# Fitting a nanobody to a charged and aromatic sheet

The site on the DUF4783 domain-containing protein from Aureispira posed a problem of mixed chemistry. Its strands and adjoining loops placed acidic and basic side chains among aromatic and aliphatic ones, so a binder had to cover nonpolar surface without burying unpaired charges.

Target sequence: MKTLLLLLVATTLYGQPDFKSVISAIKAGNTAGIGAYMDANVEVTVGDKDGIYAKSKAISVVSDFFKEHIPSNCSLVHSGAARDEASYYCIGNLSAKGAQYRVYIFFKKVGGTYLIQEMRFEKE

Starting nanobody (VHH): QVQLVETGGGLVQPGGSLRLSCAASGFTFSRAHMGWARQVPGKGLEWVSYIGYRGDYSYQDSVKGRFTISRDNAKSTVYLQMNSLKPEDTAVYYCATSYPPLLDSGGDASWGQGTQVTVSS

The predicted pose of the binder on its target:
């Protein structure tokens, strides 16, 4: 019992966002899969659209973007922590419809889970 | 039009310190991701440090613990405090509105003209 408890504590001390799952969902154009990691309100920037949306609307905004720019690849390029020690970010490279996009995703720990607070898709 | 102006370079002995500044204009600085890259003789361009607007930051392993990036949104200025300088830090330092590793790609990121840092006896 003590050994199992120690393993669980050690695992939670080194937790970080599931960057790979979110990047994989982007690669697949799986906006429902992305939505599983969203907080109740998410800031989304795609092209000239920039706004803070409820989760269901944020999913719609990203879905509309993927309809016009079908993803063919997305890779994790960089990730790191923020100074508040409760937030993380990652940077991805998205190939969509022959164009390259820099993807920025910001996560904050909410109730023990890292949830997306912001996503930016900026054409390169 | 985006404009970035680096200052604060110079000649310094090993173990010394310099503070670089990058004055920015022509874009919404408070919402920009900012960074420093350097052109080391013979090695090409490499990223040094990154600072976002949400408190996100990063450092290249070779400078961690010696360099500190900061920003002042009221002055539209990003800084790089460089302590415990070594000869291998000798480079032209550039400010950019970009993310790692794009800072070290030499791509279409907006760049200043650079400021020379020379660490030598």
């Amino acid at each position: 019992m003590k050994t199992l408890l120690l393993l669980l504590v050690a695992t939670t001390l080194y937790g970080q966002p599931d960057f790979k799952s979110v990047i994989s969902a982007i690669k697949a154009g799986n906006t429902a899969g992305i939505g599983a990691y969203m907080d109740a309100n998410v800031e989304v920037t795609v092209g000239d659209k920039d706004g803070i949306y409820a989760k269901s609307k944020a999913i719609s905004v990203v879905s509309d973007f993927f309809k016009e720019h079908i993803p063919s690849n997305c890779s994790l390029v960089h990730s790191g922590a923020a100074r508040d020690e409760a937030s993380y970010y990652c940077i991805g490279n998205l190939s969509a419809k022959g164009a390259q996009y820099r993807v920025y995703i910001f996560f904050k720990k909410v109730g023990g889970t890292y949830l997306i607070q912001e996503m930016r898709f900026e054409k390169e | 039009q985006v404009q970035l102006v680096e200052t604060g370079g110079g000649l310094v002995q090993p173990g010394g310190s310099l503070r670089l500044s990058c004055a920015a204009s022509g874009f919404t600085f408070s919402r920009a991701h900012m960074g420093w890259a350097r052109q080391v003789p013979g090695k090409g361009l490499e990223w040094v440090s990154y600072i976002g607007y949400r408190g996100d930051y990063s450092y290249q392993d070779s400078v961690k613990g010696r360099f500190t990036i900061s920003r002042d949104n009221a002055k539209s200025t990003v800084y790089l405090q460089m302590n415990s300088l070594k000869p291998e830090d000798t480079a032209v330092y550039y400010c950019a509105t970009s993310y790692p590793p794009l800072l070290d790609s030499g791509g279409d990121a907006s760049w200043g003209q650079g400021t020379q840092v020379t660490v030598s006896s």

All structures and effects on binding described here were computed, and none was measured in a laboratory. Numbering is sequential along each chain rather than by an antibody scheme. Mutations, always in the binder, were chosen by a script and applied to the incumbent, the best design so far.

In the starting model, binder R31 in CDR1 and R54 in CDR2 formed salt bridges with target E43 and E118. CDR2 also engaged target R83, Y89, Y104 and F106, while CDR3 lay against target V77, H78, I91, R102 and Y104.

## 1. R54Y, G55P and S58G

With R54Y, G55P and S58G on the binder, predicted affinity fell far below that of the starting design, which remained the incumbent. Alongside the salt bridges of R54, binder G55 had shared a backbone hydrogen bond with target R83, and binder S58 had bonded to target H78. The variant could not be placed reliably. Tyrosine lacks arginine's charge and proline constrains the backbone, but these possible costs could not be separated.

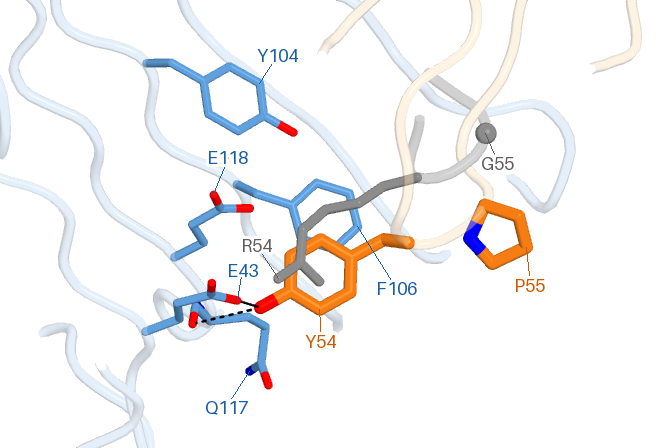
R54Y and G55P, with old side chains in gray, new ones in orange, and target E43, Y104, F106 and E118 in blue. Dashes in these pictures mark polar contacts in a single prediction; some don't hold up in repeat predictions, and the text doesn't count them.

## 2. Y99R and G106S

According to the model, Y99R with G106S greatly decreased binding, and the pair was dropped. Binder Y99 had rested against target I91, R102 and Y104 and hydrogen-bonded to target E122, whereas binder G106 had no lasting partner. No dependable pose emerged, so it can only be inferred that this arrangement of CDR3 relied on the aromatic ring.

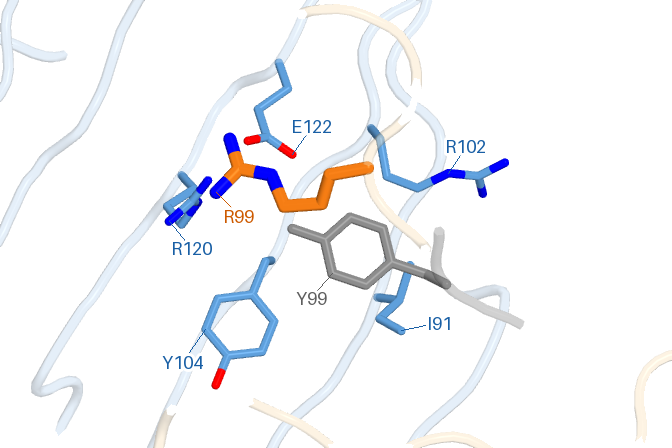
Overlay of Y99R with target I91, R102, Y104, R120 and E122.

## 3. G55N and Y57F

The G55N/Y57F variant, set against the incumbent, was a weaker predicted binder and was discarded. Both original CDR2 residues had engaged target R83, glycine through its backbone and tyrosine by packing. The mutations added a polar side chain and removed a hydroxyl, but the variant's placement was too uncertain to show which mattered.

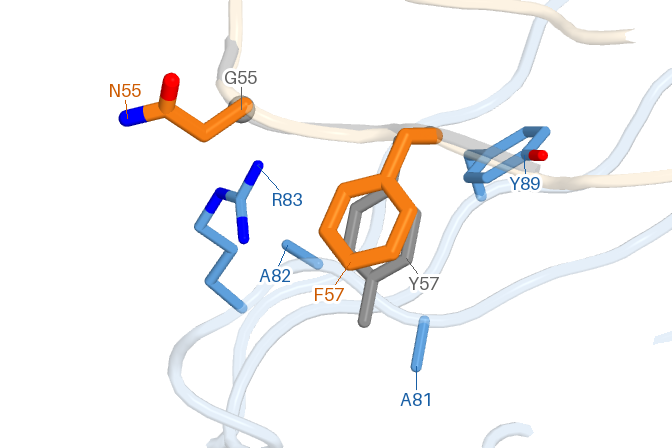
G55N and Y57F with target A81, A82, R83 and Y89.

## 4. P101K and L102N

With P101K and L102N, predicted affinity dropped sharply, and the incumbent stood. Binder P101 had packed against target V77, while binder L102 only grazed target R102 and E124. The model found no convincing pose. Exchanging two nonpolar residues, one of them rigid, for polar ones may have disturbed the shape of CDR3.

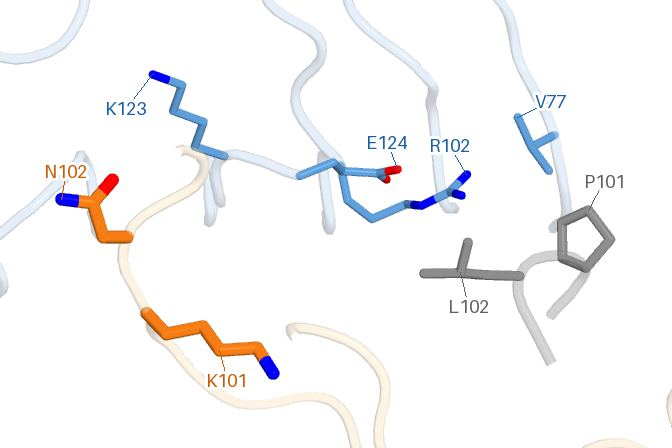
Overlay of P101K and L102N with target V77, R102, K123 and E124.

## 5. P100M and D108N

According to the model, P100M with D108N greatly increased binding, and this variant became the incumbent. Binder P100 had lain on target H78, whereas the methionine spread across target R102, V103, Y104, R120 and E122. Binder N108 merely brushed target E122 and K123, where aspartate had made no steady contact.

The interface also rearranged. Binder Y99 left target I91 and gained a backbone hydrogen bond to target R120, binder P101 met target Y104, and binder Y59 bonded to target R83. Binder W47 lost target H78, and binder R31 lost target E118. Methionine's long, flexible side chain plausibly suited the aromatic ring and the aliphatic stems of the charged residues, although neither mutation was tested alone.

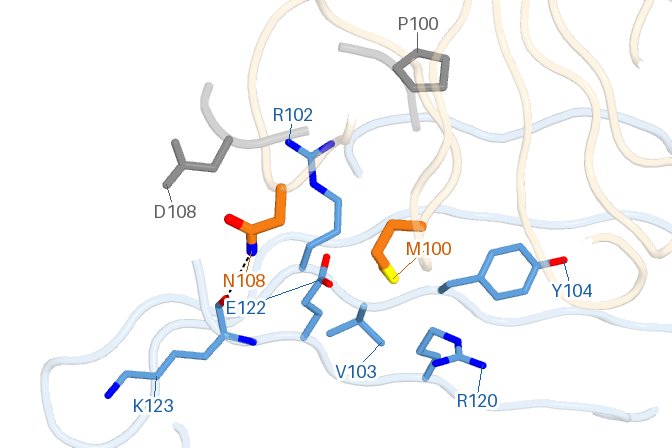
Overlay of P100M and D108N with target R102, V103, Y104, R120, E122 and K123.

## 6. Y99R

The Y99R variant, set against the incumbent, was a far stronger predicted binder and replaced it. Arginine kept the backbone hydrogen bond to target R120 and added a salt bridge to target E122, apparently outweighing the nearby positive charge of R120. Binder Y57 also gained a backbone hydrogen bond with target A81. Variant 2 had included the same mutation, but alongside G106S and before CDR3 shifted, which suggests that its value depended on its surroundings.

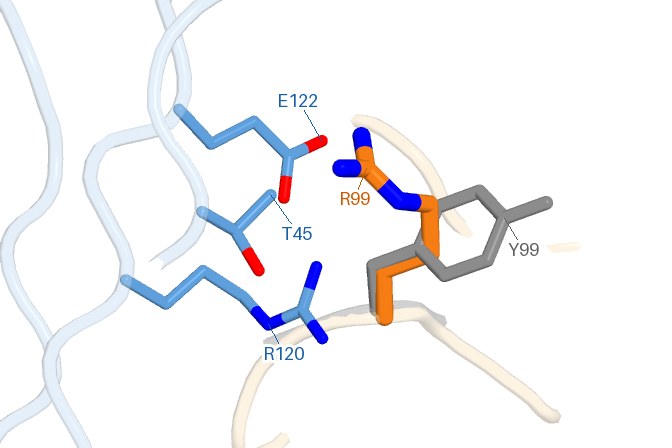
Y99R with target T45, R120 and E122.

## 7. Y53R, M100I and N108D

With Y53R, M100I and N108D, predicted affinity decreased, and none was retained. Binder position 53 traded a hydrogen bond to target E118 for salt bridges with target E43 and E118. However, the shorter, branched isoleucine no longer reached target V103, and binder position 108 lost a hydrogen bond that the incumbent made to target E122. These losses may have outweighed the new ion pairs.

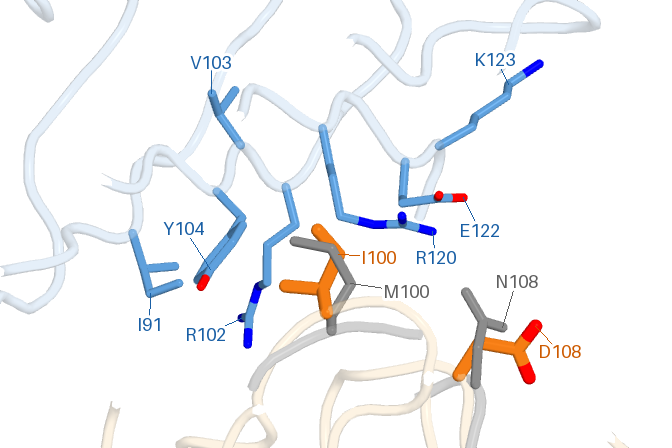
M100I and N108D with target R102, V103, Y104, R120 and E122.

## 8. R31N and P101F

The model indicated that R31N with P101F greatly decreased binding, so the incumbent was kept. Binder R31 had paired with target E43, and binder P101 had sat against target I91 and Y104. With no reliable pose to inspect, the lost charge and the replacement of a compact ring by a bulky one were both plausible causes.

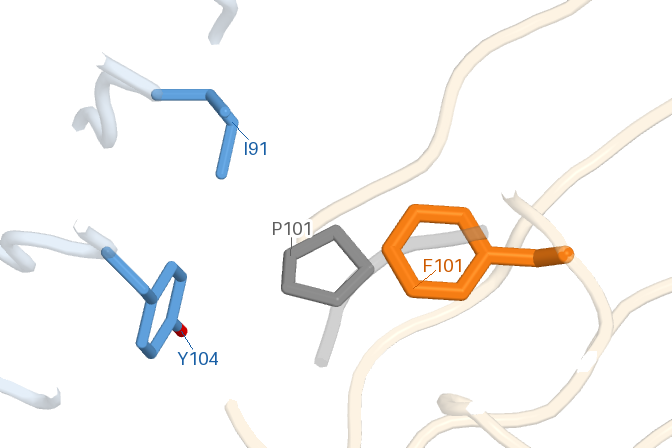
Overlay of P101F with target I91 and Y104.

## 9. S58T, Y59Q and D104L

The S58T/Y59Q/D104L variant was a much weaker predicted binder than the incumbent and was set aside. Hydrogen bonds from binder S58 to target H78 and binder Y59 to target R83 disappeared, as did the salt bridge from binder D104 to target R102. Of the replacements, only threonine even skimmed the target. Binder Y57 also parted from target A81. A new bond from binder R99 to the backbone of target G47 evidently did not compensate.

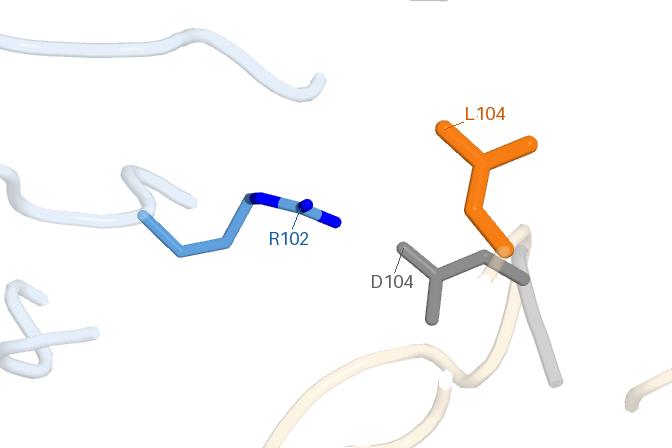
D104L with target R102.

## 10. G55E

With G55E, predicted affinity roughly matched that of the incumbent, and glycine was retained. Glutamate preserved the backbone hydrogen bond with target R83 and added a salt bridge to it, while binder D56 gained packing against target A82. The cost of desolvating the charges may have cancelled their attraction.

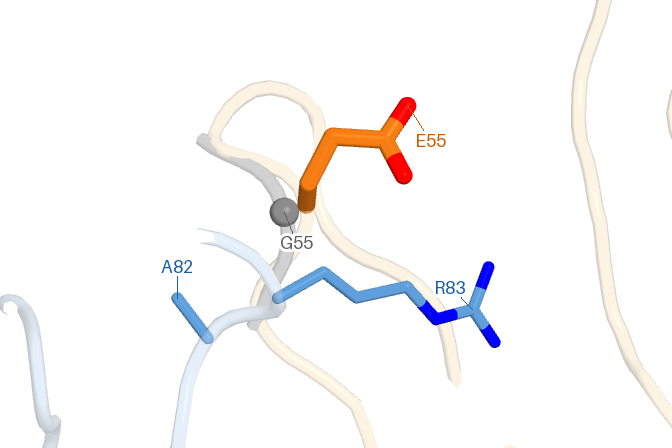
G55E with target A82 and R83.

## 11. Y57L and P101L

According to the model, Y57L with P101L severely weakened binding, and both were rejected. Binder Y57 had lain along target A81, A82 and R83, with backbone hydrogen bonds to target A81 and Y89, while binder P101 covered target I91 and Y104. The variant's position was unresolved. Leucine preserves nonpolar character, so shape or rigidity probably mattered at one or both sites.

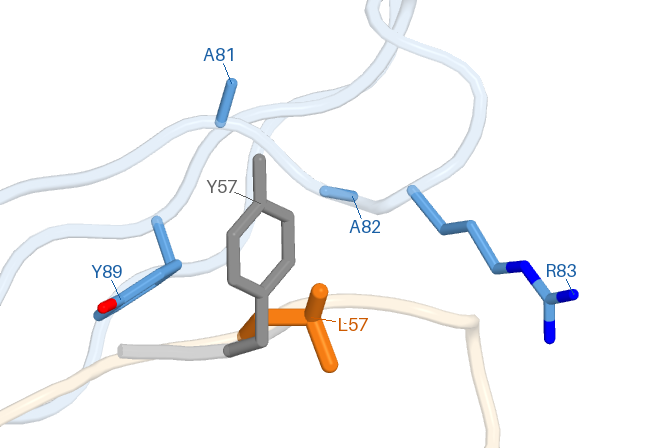
Y57L with target A81, A82, R83 and Y89.

## 12. L103I, G106S and A109I

The L103I/G106S/A109I variant was a stronger predicted binder than the incumbent and succeeded it. Binder I103 packed against target H78 and I91 as leucine had, binder S106 gained a hydrogen bond to target E124, and binder position 109 still had no stable contact. Binder R31 regained its salt bridge with target E118, against which binder Y53 now packed. Hydrogen bonds from binder S58, R99 and N108 were lost. The serine hydroxyl may have helped, but its contribution was not isolated.

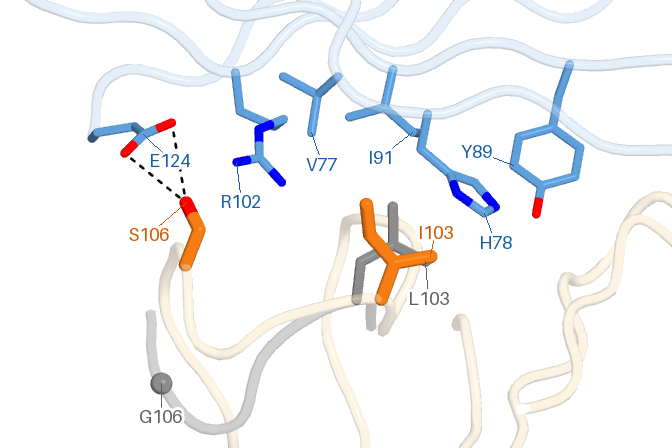
L103I and G106S with target H78, I91, R102 and E124.

## 13. Y50I

With Y50I, predicted affinity fell steeply relative to the incumbent, so tyrosine stayed. Its ring had packed against target Y89, which isoleucine scarcely reached. Binder D56 also lost contact with target F106, although binder S106 gained a hydrogen bond to target R102. This single mutation suggested that the reach and flat face of an aromatic ring were important here.

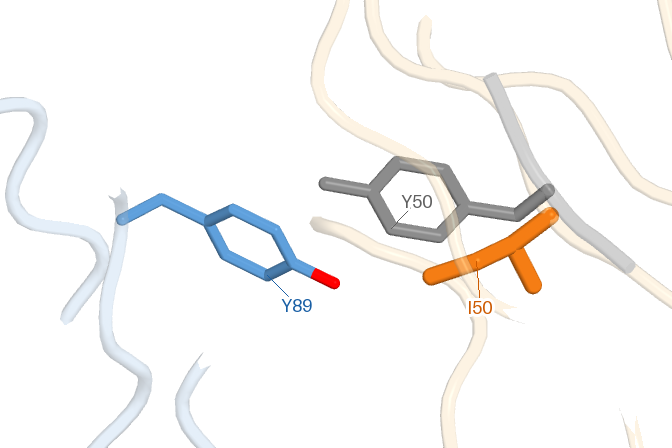
Y50I with target Y89.

## 14. D56V and S106N

The model indicated that D56V with S106N greatly decreased binding, and neither was kept. Binder D56 had nestled among target Y89, Y104 and F106, hydrogen-bonding to Y104. Valine, whose side chain cannot make that bond, touched only target A82 and Y89. Binder N106 lost serine's bond to target E124 and just grazed target R102. Binder Y57 also lost its backbone bonds to target A81 and Y89, suggesting a wider disturbance of CDR2.

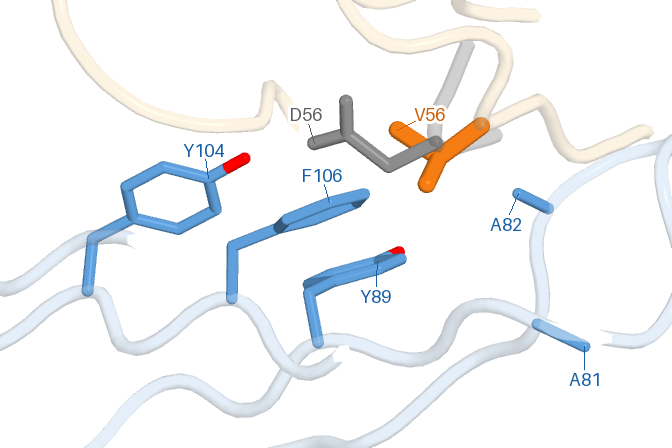
D56V with target A81, A82, Y89, Y104 and F106.

## 15. P101L and S106D

The P101L/S106D variant was a far weaker predicted binder than the incumbent, which remained. No trustworthy pose was obtained. Leucine replaced the proline packed against target I91 and Y104, and aspartate put a negative charge where serine had bonded to target E124. Altered loop shape or charge repulsion could each have contributed.

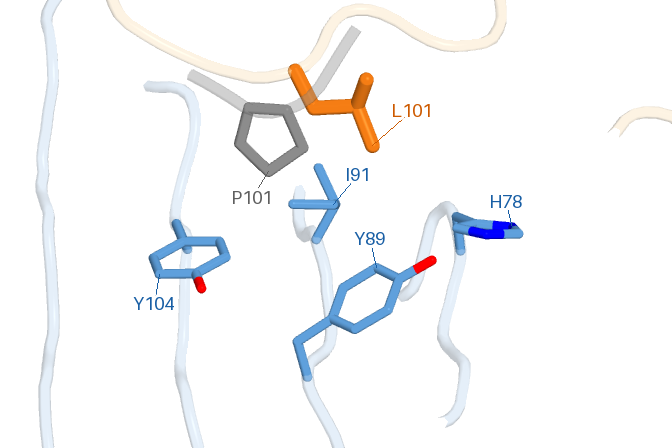
P101L with target H78, Y89, I91 and Y104.

## 16. Y59R

With Y59R, predicted affinity decreased relative to the incumbent, and the mutation was dropped. Tyrosine had hydrogen-bonded to target R83, whereas arginine found no steady partner, and binder Y57 lost its hold on target A81. A hydroxyl can accept a hydrogen bond from arginine, while a second arginine would more likely be repelled.

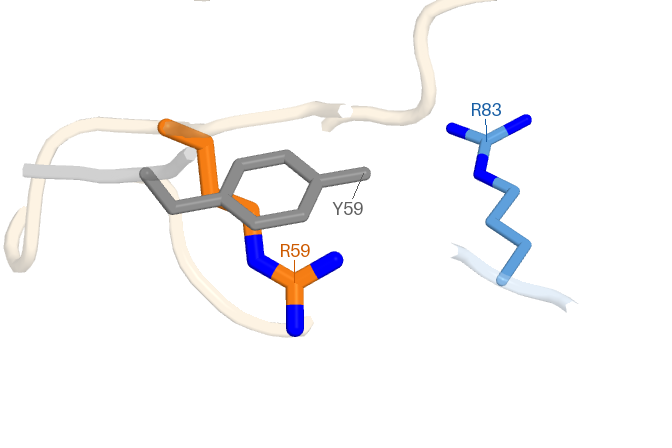
Y59R with target R83.

## 17. Y50A, P101A and I103L

According to the model, Y50A, P101A and I103L together greatly decreased binding, leaving the incumbent unchanged. The variant could not be positioned with confidence. The alanines removed the rings that had met target Y89, I91 and Y104. They seemed likelier causes than binder L103, which had packed against target H78 and I91 in an earlier incumbent.

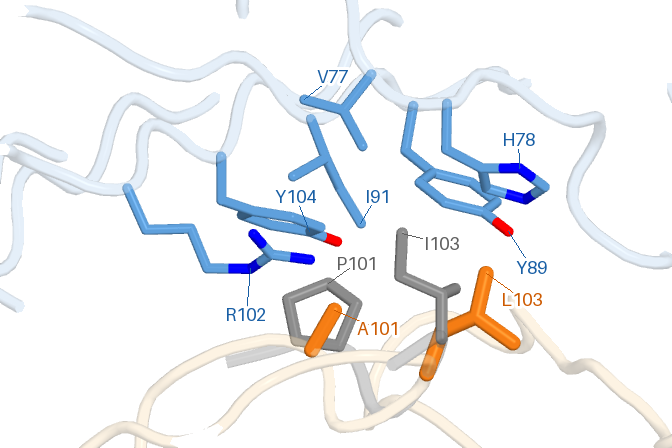
I103L and P101A with target H78, Y89, I91 and Y104.

## What the predictions favored

The best design was variant 12, which carried Y99R, P100M, L103I, G106S, D108N and A109I. Its interface was modelled confidently, and its predicted binding far exceeded that of the starting nanobody.

Final sequence: QVQLVETGGGLVQPGGSLRLSCAASGFTFSRAHMGWARQVPGKGLEWVSYIGYRGDYSYQDSVKGRFTISRDNAKSTVYLQMNSLKPEDTAVYYCATSRMPLIDSSGNISWGQGTQVTVSS

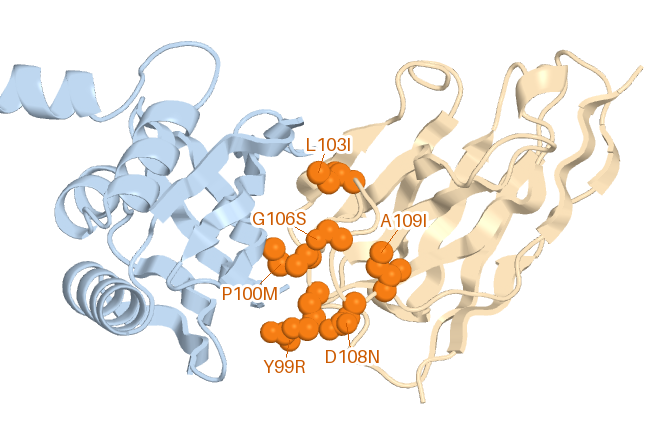
The final complex, with the target in pale blue, the binder in pale orange, and side chains that differ from the start as orange spheres.

In CDR3, the predictions favored a long, flexible, nonpolar residue at binder position 100, lying across target R102, V103 and Y104. In that setting they favored arginine at 99, paired with target E122. Binder P101 and I103 covered the surface around target I91, while binder D104 and S106 supplied an acid for target R102 and a hydroxyl for target E124. Every replacement of P101 fared much worse, though always alongside other mutations.

In CDR2, single mutations supported an aromatic ring at binder position 50 against target Y89 and a tyrosine at 59 for target R83. Less direct evidence favored keeping binder D56 bonded to target Y104, binder Y57 along the target loop, and the basic binder residues R31 and R54 opposite target E43 and E118.

The predictions argued against shrinking the contacting aromatics, replacing polar partners with nonpolar side chains, or adding a positive charge near target R83. Extra salt bridges did not reliably improve predicted binding, and the favored designs combined paired charges with close packing and intact CDR2 backbone hydrogen bonds.